# Reading a nanobody interface with RaiA

Target, the bacterial ribosome-associated translation inhibitor RaiA: MELRISARHFELEPEVKEYAEEKIMQLKKFFPDRKNKEEKFIDASLVLTLEKHRHRAELYLSIPGKKMFTKSETKDIYASIDEVSHKMERMIRDYLDKLNHHKKSVSKEMKRKEFVGEEEI

Starting nanobody: QVQLVESGGGLVQAGGSLRLSCTASGYTSGINVMAWYRQAPGKERELVAAIYSDGGTNYADSVKGRFTISRDNTKNTVSLQMDSLKPEDTAVYYCNAWVFYGDTGDGYDFWGQGTQVTVSS

Co-folded model of the target and the binder:
């Protein structure tokens, strides 16, 4: 996963950059290399903007077949980074859950058995 | 809605250069990201380069140092300067725009028709 961080209207302090890198690079765990030997291009871009004493964080994620965006604006740059990271994680989990549900539906269709039961896919 | 029109493809010798251009029209104020993708025969479509609203860029490893994406802020035009072209760069190149609304969500993708780039040895 490649991550780019840029700042507008303020100078990005190294400790903030490190925090953002550590926080956002944790999203890599949802895209393990070992399942996909031919690694698809995964890009993240974080844009940090200071306007009128508020810090806006904008997080863009591009993965094969999907593009996601979230933003947050607070008075605290760390809170803004945390919020976009948490929102993006939620979006990734939801996307992966939908993919898993689809796969189970297709697999179930191909090897179908009649059930009456509580196990749903 | 957004319409994308590509130009600049063609046939070029290895080591040569081409410049692709893509102009967006329609609801262009909502475009957050413009990108170039390519698809070679028998291969999946892959991201080549992206340019974000802050002017930041991202490149596939295979084109870093050879390709340059740029944007004209006044015309909603994105260009891809392709230098030191190789036969493996032969593909259909597609312009792509991401439009995001609100604070969080999946974006809307818009695609051009594609332009053929052929690099002969």
């Amino acid at each position: 996963m490649e991550l780019r961080i840029s700042a507008r209207h303020f100078e990005l302090e190294p400790e903030v950059k490190e925090y953002a890198e550590e926080k956002i690079m944790q999203l890599k765990k949802f895209f393990p290399d070992r399942k996909n030997k031919e690694e698809k291009f995964i890009d993240a871009s974080l844009v940090l903007t200071l306007e009128k004493h508020r810090h806006r964080a904008e997080l863009y994620l591009s993965i094969p077949g999907k593009k996601m965006f979230t933003k947050s604006e607070t008075k605290d740059i760390y809170a803004s980074i945390d919020e976009v990271s948490h929102k993006m994680e939620r979006m990734i989990r939801d996307y992966l859950d939908k993919l898993n549900h689809h796969k189970k539906s297709v697999s179930k269709e191909m090897k179908r058995k009649e059930f009456v039961g509580e196990e749903e896919i | 809605q957004v319409q994308l029109v590509e130009s600049g493809g063609g046939l070029v010798q290895a080591g040569g250069s081409l410049r692709l251009s893509c102009t967006a029209s329609g609801y262009t104020s909502g475009i957050n990201v413009m990108a170039w993708y390519r698809q070679a025969p028998g291969k999946e479509r892959e991201l080549v380069a992206a340019i974000y609203s802050d002017g930041g860029t991202n490149y596939a490893d295979s084109v870093k140092g050879r390709f340059t994406i740029s944007r004209d802020n006044t015309k909603n035009t994105v260009s891809l300067q392709m230098d030191s072209l190789k036969p493996e760069d032969t593909a259909v190149y597609y312009c792509n725009a991401w439009v995001f609304y609100g604070d969080t969500g999946d974006g809307y993708d818009f695609w051009g028709q594609g332009t053929q780039v052929t690099v002969s040895s």

The site lay mainly on the target's β-strands. The nanobody's CDR2 faced the area around target S45 and Y60, while its CDR3 ran along target K66 to K71. Numbering is sequential along each chain and follows no antibody scheme.

All structures and binding outcomes here were predicted by computer, and none was measured experimentally. Each mutant was built from and compared with the reference, the best design up to that point, which it replaced only by ranking better.

## 1. G56K + G102V + D103E

G56 in CDR2 grazed target R4, and G102 in CDR3 grazed target F69. D103 held target K71 through packing, a backbone hydrogen bond and a salt bridge.

Predicted affinity fell steeply, and no reliable pose emerged. Replacing glycine adds bulk and restricts the backbone, and the new lysine may have been repelled by target R4, but no single substitution could be blamed.

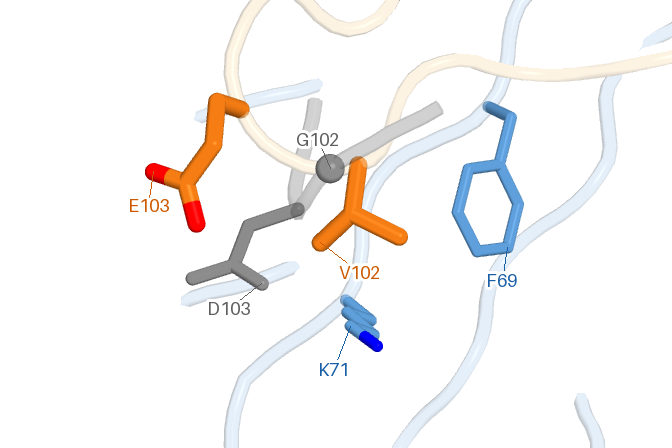
D103E and G102V laid onto the earlier pose by target F69 and K71, with old side chains gray, new ones orange and target residues blue. Here and below, any dashes link polar atoms that lie close in one sampled model; only those that persist from model to model count as bonds in the text.

## 2. G102Y

This substitution put an aromatic ring on CDR3 where glycine only brushed target F69.

The mutant ranked worse, and its placement was uncertain. Although aromatic neighbors can stack, this position probably needed glycine's small size or backbone freedom.

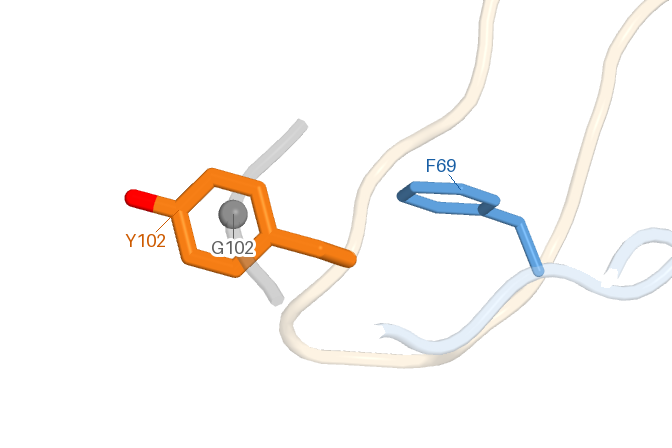
G102Y beside target F69.

## 3. Y52D + D54K + D106E

In CDR2, Y52 packed against target S45 and Y60, and D54 lay at the fringe of target R8 and V47. D106 in CDR3 formed a salt bridge with target K66.

Computed binding went down, with no dependable pose. Losing the ring at 52 or placing lysine near target R8 could each have contributed.

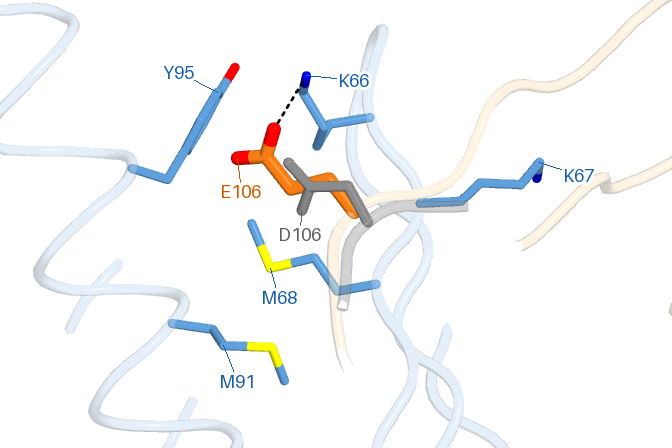
D106E with target K66, K67, M68, M91 and Y95.

## 4. F100L

F100 in CDR3 rested on target Y60, M68 and F69. Leucine kept the position hydrophobic but removed the ring.

The substitution was predicted to impair binding, and the complex could not be modelled confidently. Hydrophobicity alone seemed insufficient: a broad, flat ring probably covers this patch better than a branched chain.

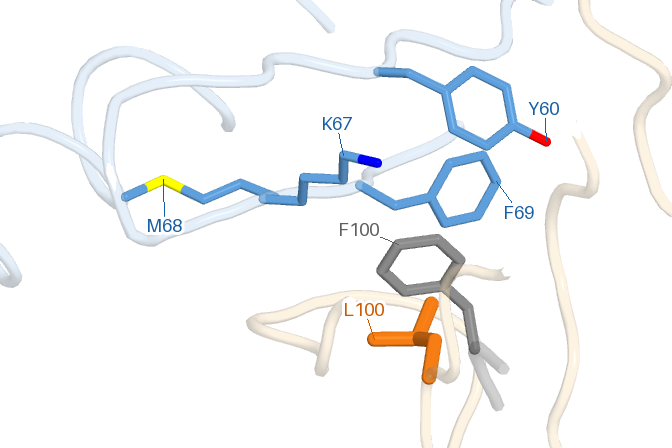
F100L among target Y60, K67, M68 and F69.

## 5. Y52F + N96S + Y108D

Y52 lay against target S45 and Y60. In CDR3, N96 hydrogen-bonded to target K67, while Y108 had no stable partner.

Predicted affinity rose, and this mutant became the reference. F52 kept the tyrosine's packing and added target V47, while neither S96 nor D108 made a lasting contact. Elsewhere, framework L47 met target R4, and binder D54 hydrogen-bonded to target T49. Removing the hydroxyl may have seated the ring better, though its share of the gain was not isolated.

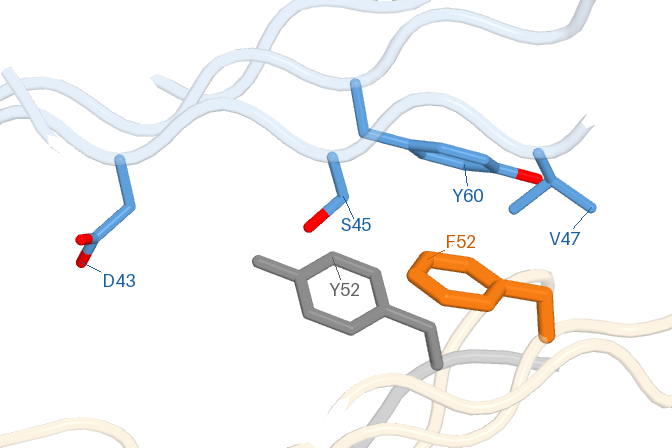
Y52F with target D43, S45, V47 and Y60.

## 6. D54F

D54 now hydrogen-bonded to target T49 and, through the backbone, to target R8. It also sat near the like charge of target E58.

The substitution was predicted to be harmless, leaving the ranking about level, and was not kept. F54 preserved the backbone bond and packed on target E58. New packing and relief from repulsion may have offset the lost bond to target T49.

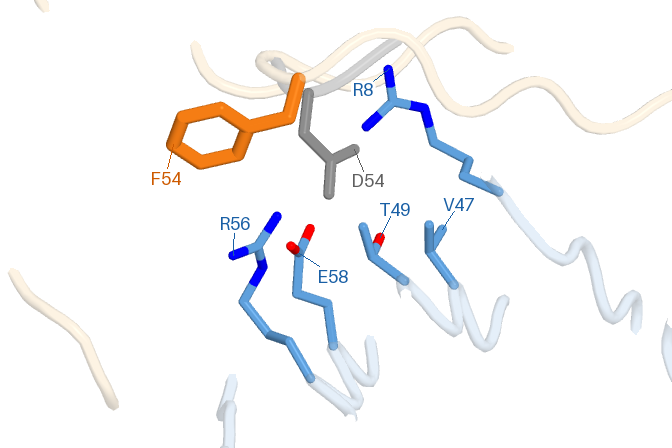
D54F near target R8, T49 and E58.

## 7. D103S + G107L + D109H

All three positions lay in CDR3. D103 formed a salt bridge with target K71 and D109 with target K67, while G107 bonded backbone to backbone with that same K67.

Computed binding went down sharply, and no trustworthy pose remained. Stripping acids from a lysine-rich surface was one plausible cause, and crowding the backbone pairing at 107 was another.

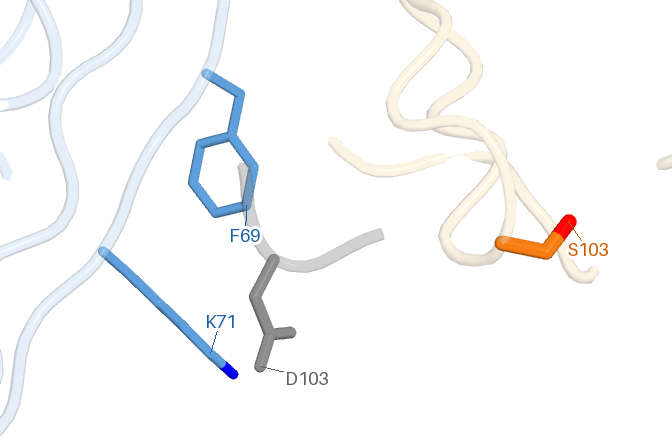
D103S laid onto the earlier pose beside target F69 and K71.

## 8. N58S + F100S + D109G

N58 in CDR2 packed on target R4 and hydrogen-bonded to target S45. F100 covered target Y60 and K67 to F69, and D109 paired with target K67.

This mutant ranked far worse and had no convincing pose. Every substitution shortened a contacting side chain. Since leucine had already fallen short at 100, serine there was a likely contributor.

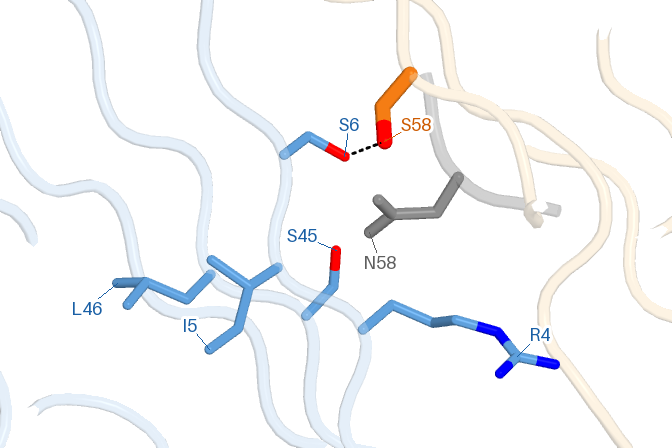
N58S near target R4, S6 and S45.

## 9. F52Y + D54N + D103S

F52 packed on target S45, V47 and Y60, D54 bonded to target R8 and T49, and D103 held target K71.

Predicted affinity fell. Y52 kept the packing and gained a hydrogen bond to target S45, while binder N58 lost its own bond to that serine. N54 retained the aspartate's hydrogen bonds. S103 still touched target K71, but without the salt bridge or backbone bond. The cost may have come from those losses or from the hydroxyl competing with N58.

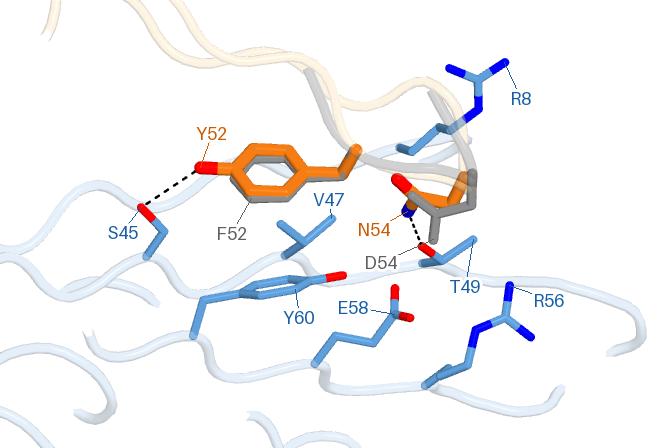
D54N and F52Y with target R8, S45, V47, T49 and Y60.

## 10. F52Y + D106E + G107Y

F52 sat against target S45, V47 and Y60. D106 formed its salt bridge with target K66, next to the backbone pairing of G107 with target K67.

The combination was predicted to be very harmful, and the pose was unresolved. Tyrosine at 52 had been compatible with a pose before, so suspicion fell more on CDR3, particularly the bulk at 107.

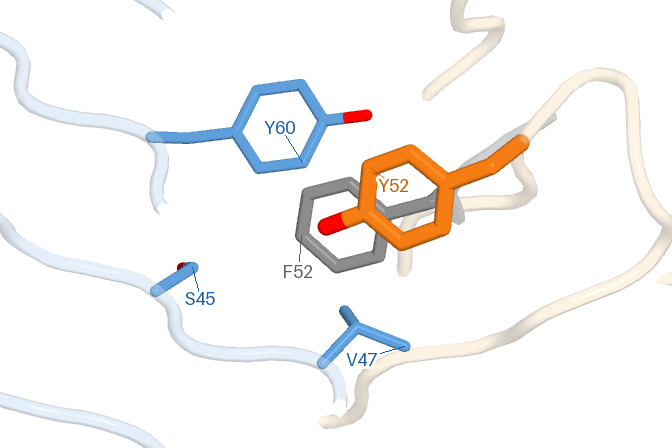
F52Y beside target S45, V47 and Y60.

## 11. D106I

Isoleucine replaced the CDR3 aspartate that packed on target K66 and paired with its charge.

Computed binding was essentially unchanged, and the reference stood. I106 still lay on target K66 and also reached target M68, M91 and Y95, while binder W98 lost contact with target S62. Nonpolar packing apparently made up for the salt bridge.

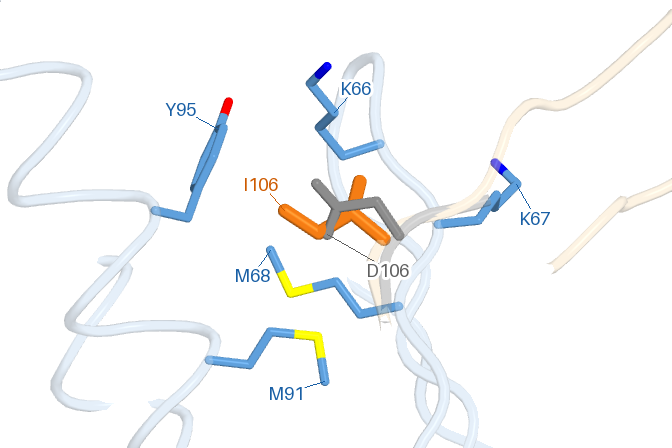
D106I among target K66, M68, M91 and Y95.

## 12. T57L

T57 in CDR2 made a backbone hydrogen bond to target S6.

The mutant ranked about the same and was set aside. L57 only skimmed that serine, suggesting that the bond contributed little and that leucine found nothing to pack against.

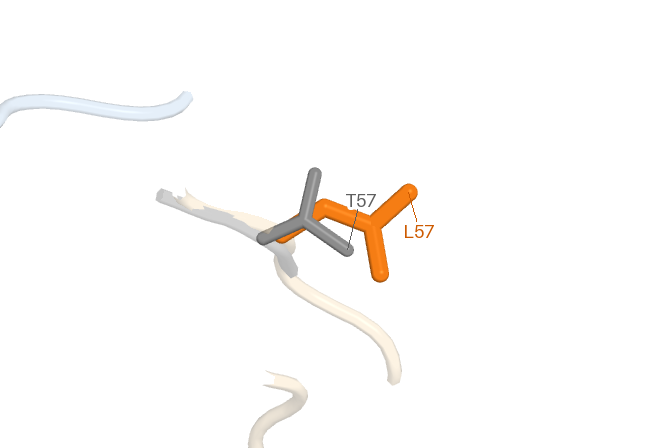
T57L, with no target residue close enough to be drawn.

## 13. F52L + Y59K + T104L

F52 covered target S45, V47 and Y60, while Y59, also in CDR2, grazed target R4. T104 in CDR3 hydrogen-bonded to target T70 and packed on target M91.

Predicted affinity fell a long way, leaving no credible pose. The mutant gave up a packing ring and a hydrogen-bonding hydroxyl and put a positive charge near an arginine. Any of these could have mattered.

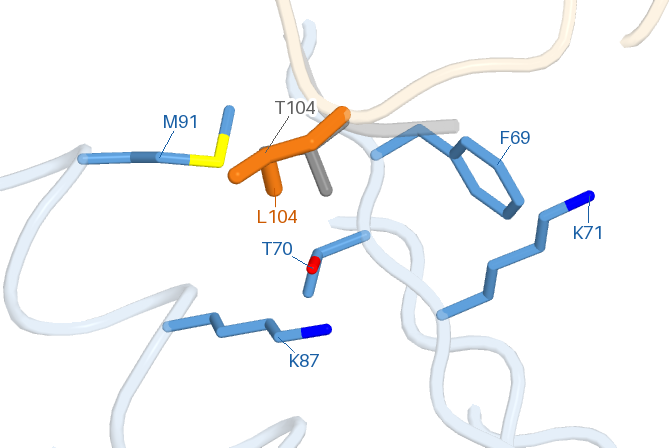
T104L near target T70, K87 and M91.

## 14. D54N + S96N + D106I

D54 bonded to target R8 and T49 but lay near acidic target E58. S96 had no steady contact, and D106 paired with target K66.

Together these were predicted to improve binding, and all were carried into the new reference. N54 kept the backbone bond to target R8 and now hydrogen-bonded to target E58. I106 packed on target K66 and M91, while N96 found no partner. Binder D108 took over the salt bridge to target K66, W98 reached target L61, and D103 let go of target K71.

Removing repulsion at 54 and shifting the charge pair to 108 plausibly helped. D106I alone had made little difference, so the gain seemed to need at least one of the other substitutions.

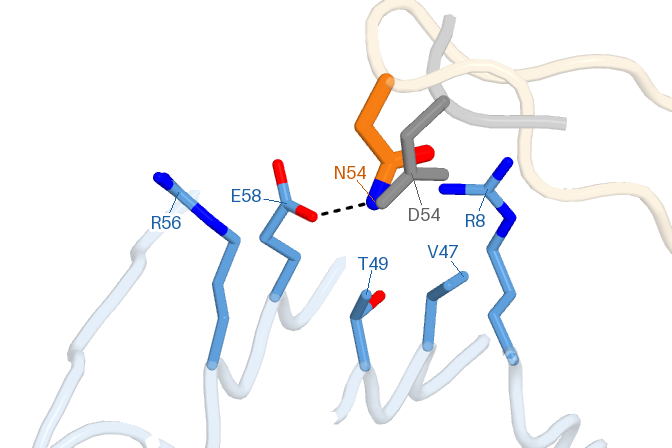
D54N with target R8, T49, R56 and E58.

## 15. G55P + N58E + D108P

In CDR2, G55 brushed target R8 and N58 packed on target R4. D108 supplied the salt bridge to target K66.

Computed binding went down greatly. P55 made a backbone bond to target R8, E58 of the binder bonded to target S45, and D103 regained target K71. However, P108 scarcely reached target K66, and binder L47 and F52 lost packing on target R4 and S45, respectively. The missing salt bridge and proline's constraint on the loops may have outweighed the new bonds.

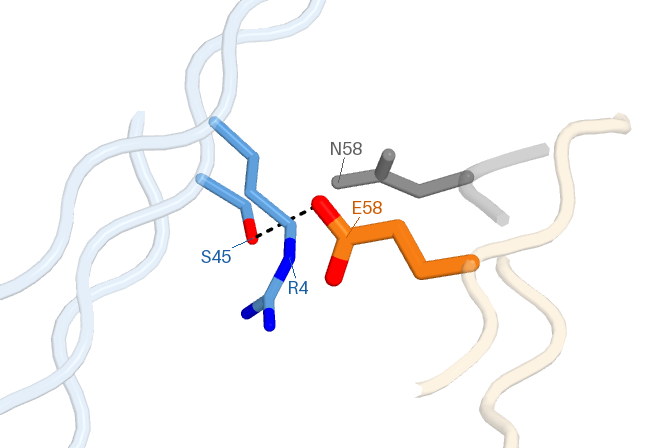
N58E beside target R4 and S45.

## 16. N54F

N54 made a backbone bond to target R8, and both packed on and hydrogen-bonded to target E58.

The mutant ranked better and became the reference. F54 kept the backbone bond and lay across target R56, E58 and K71, whose long side chains offer nonpolar stems to a ring. Binder I106 shifted from target M91 to M68.

Phenylalanine here had made little difference in mutant 6, when D103 still engaged target K71. That lysine may since have become available, so the value of the ring appeared to depend on its surroundings.

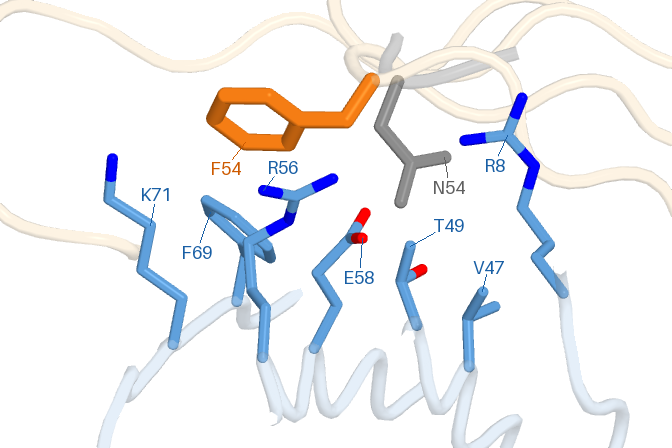
N54F among target R8, R56, E58 and K71.

## 17. G107P

G107 in CDR3 hydrogen-bonded to target K67, backbone to backbone.

Proline was predicted to impair binding severely. P107 packed on target K67 and M68, but the backbone bond vanished. Binder L47, F54 and W98 also lost contacts, although N58 and N96 gained hydrogen bonds. Proline lacks an amide hydrogen and restricts the backbone. The mutants carrying leucine or tyrosine here had also fared badly, consistent with a need for glycine's size or flexibility.

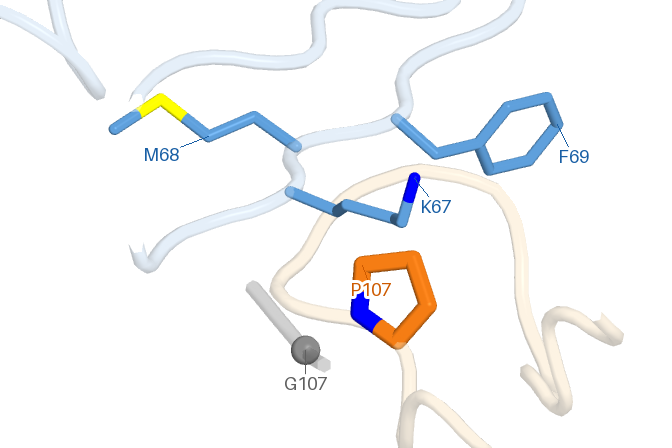
G107P against target K67, M68 and F69.

## What the predictions favored

The best design was mutant 16, which carried Y52F + D54F + D106I + Y108D relative to the start. It ranked far better than the starting nanobody, and its interface was modelled with confidence.

Final sequence: QVQLVESGGGLVQAGGSLRLSCTASGYTSGINVMAWYRQAPGKERELVAAIFSFGGTNYADSVKGRFTISRDNTKNTVSLQMDSLKPEDTAVYYCNAWVFYGDTGIGDDFWGQGTQVTVSS

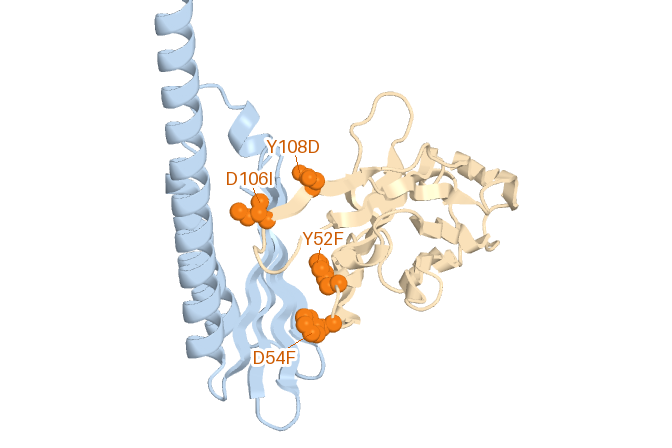
The final complex, with the target pale blue, the binder pale orange and side chains that differ from the start as orange spheres.

The predictions favored aromatic rings lying on the target's strands: F52 on target S45, V47 and Y60, F54 across target R56, E58 and K71, and F100 on target K67 to F69. Binder V33 and W98 also packed on target Y60, and L47 and N58 on target R4, though their importance was not tested singly.

Along the target's K66 to F69 stretch, they favored backbone pairing through binder G105 and G107, with acids at 108 and 109 facing target K66 and K67. Position 106 accepted either aspartate or isoleucine, the latter packing on target K66 and M68.

The clearest things to avoid, each predicted to be harmful alone, were leucine at 100, tyrosine at 102 and proline at 107. Combined mutants argued more tentatively against other side chains at 102 or 107, removing the ring at 52, taking the acids from 108 or 109, and adding lysines near target R4 and R8.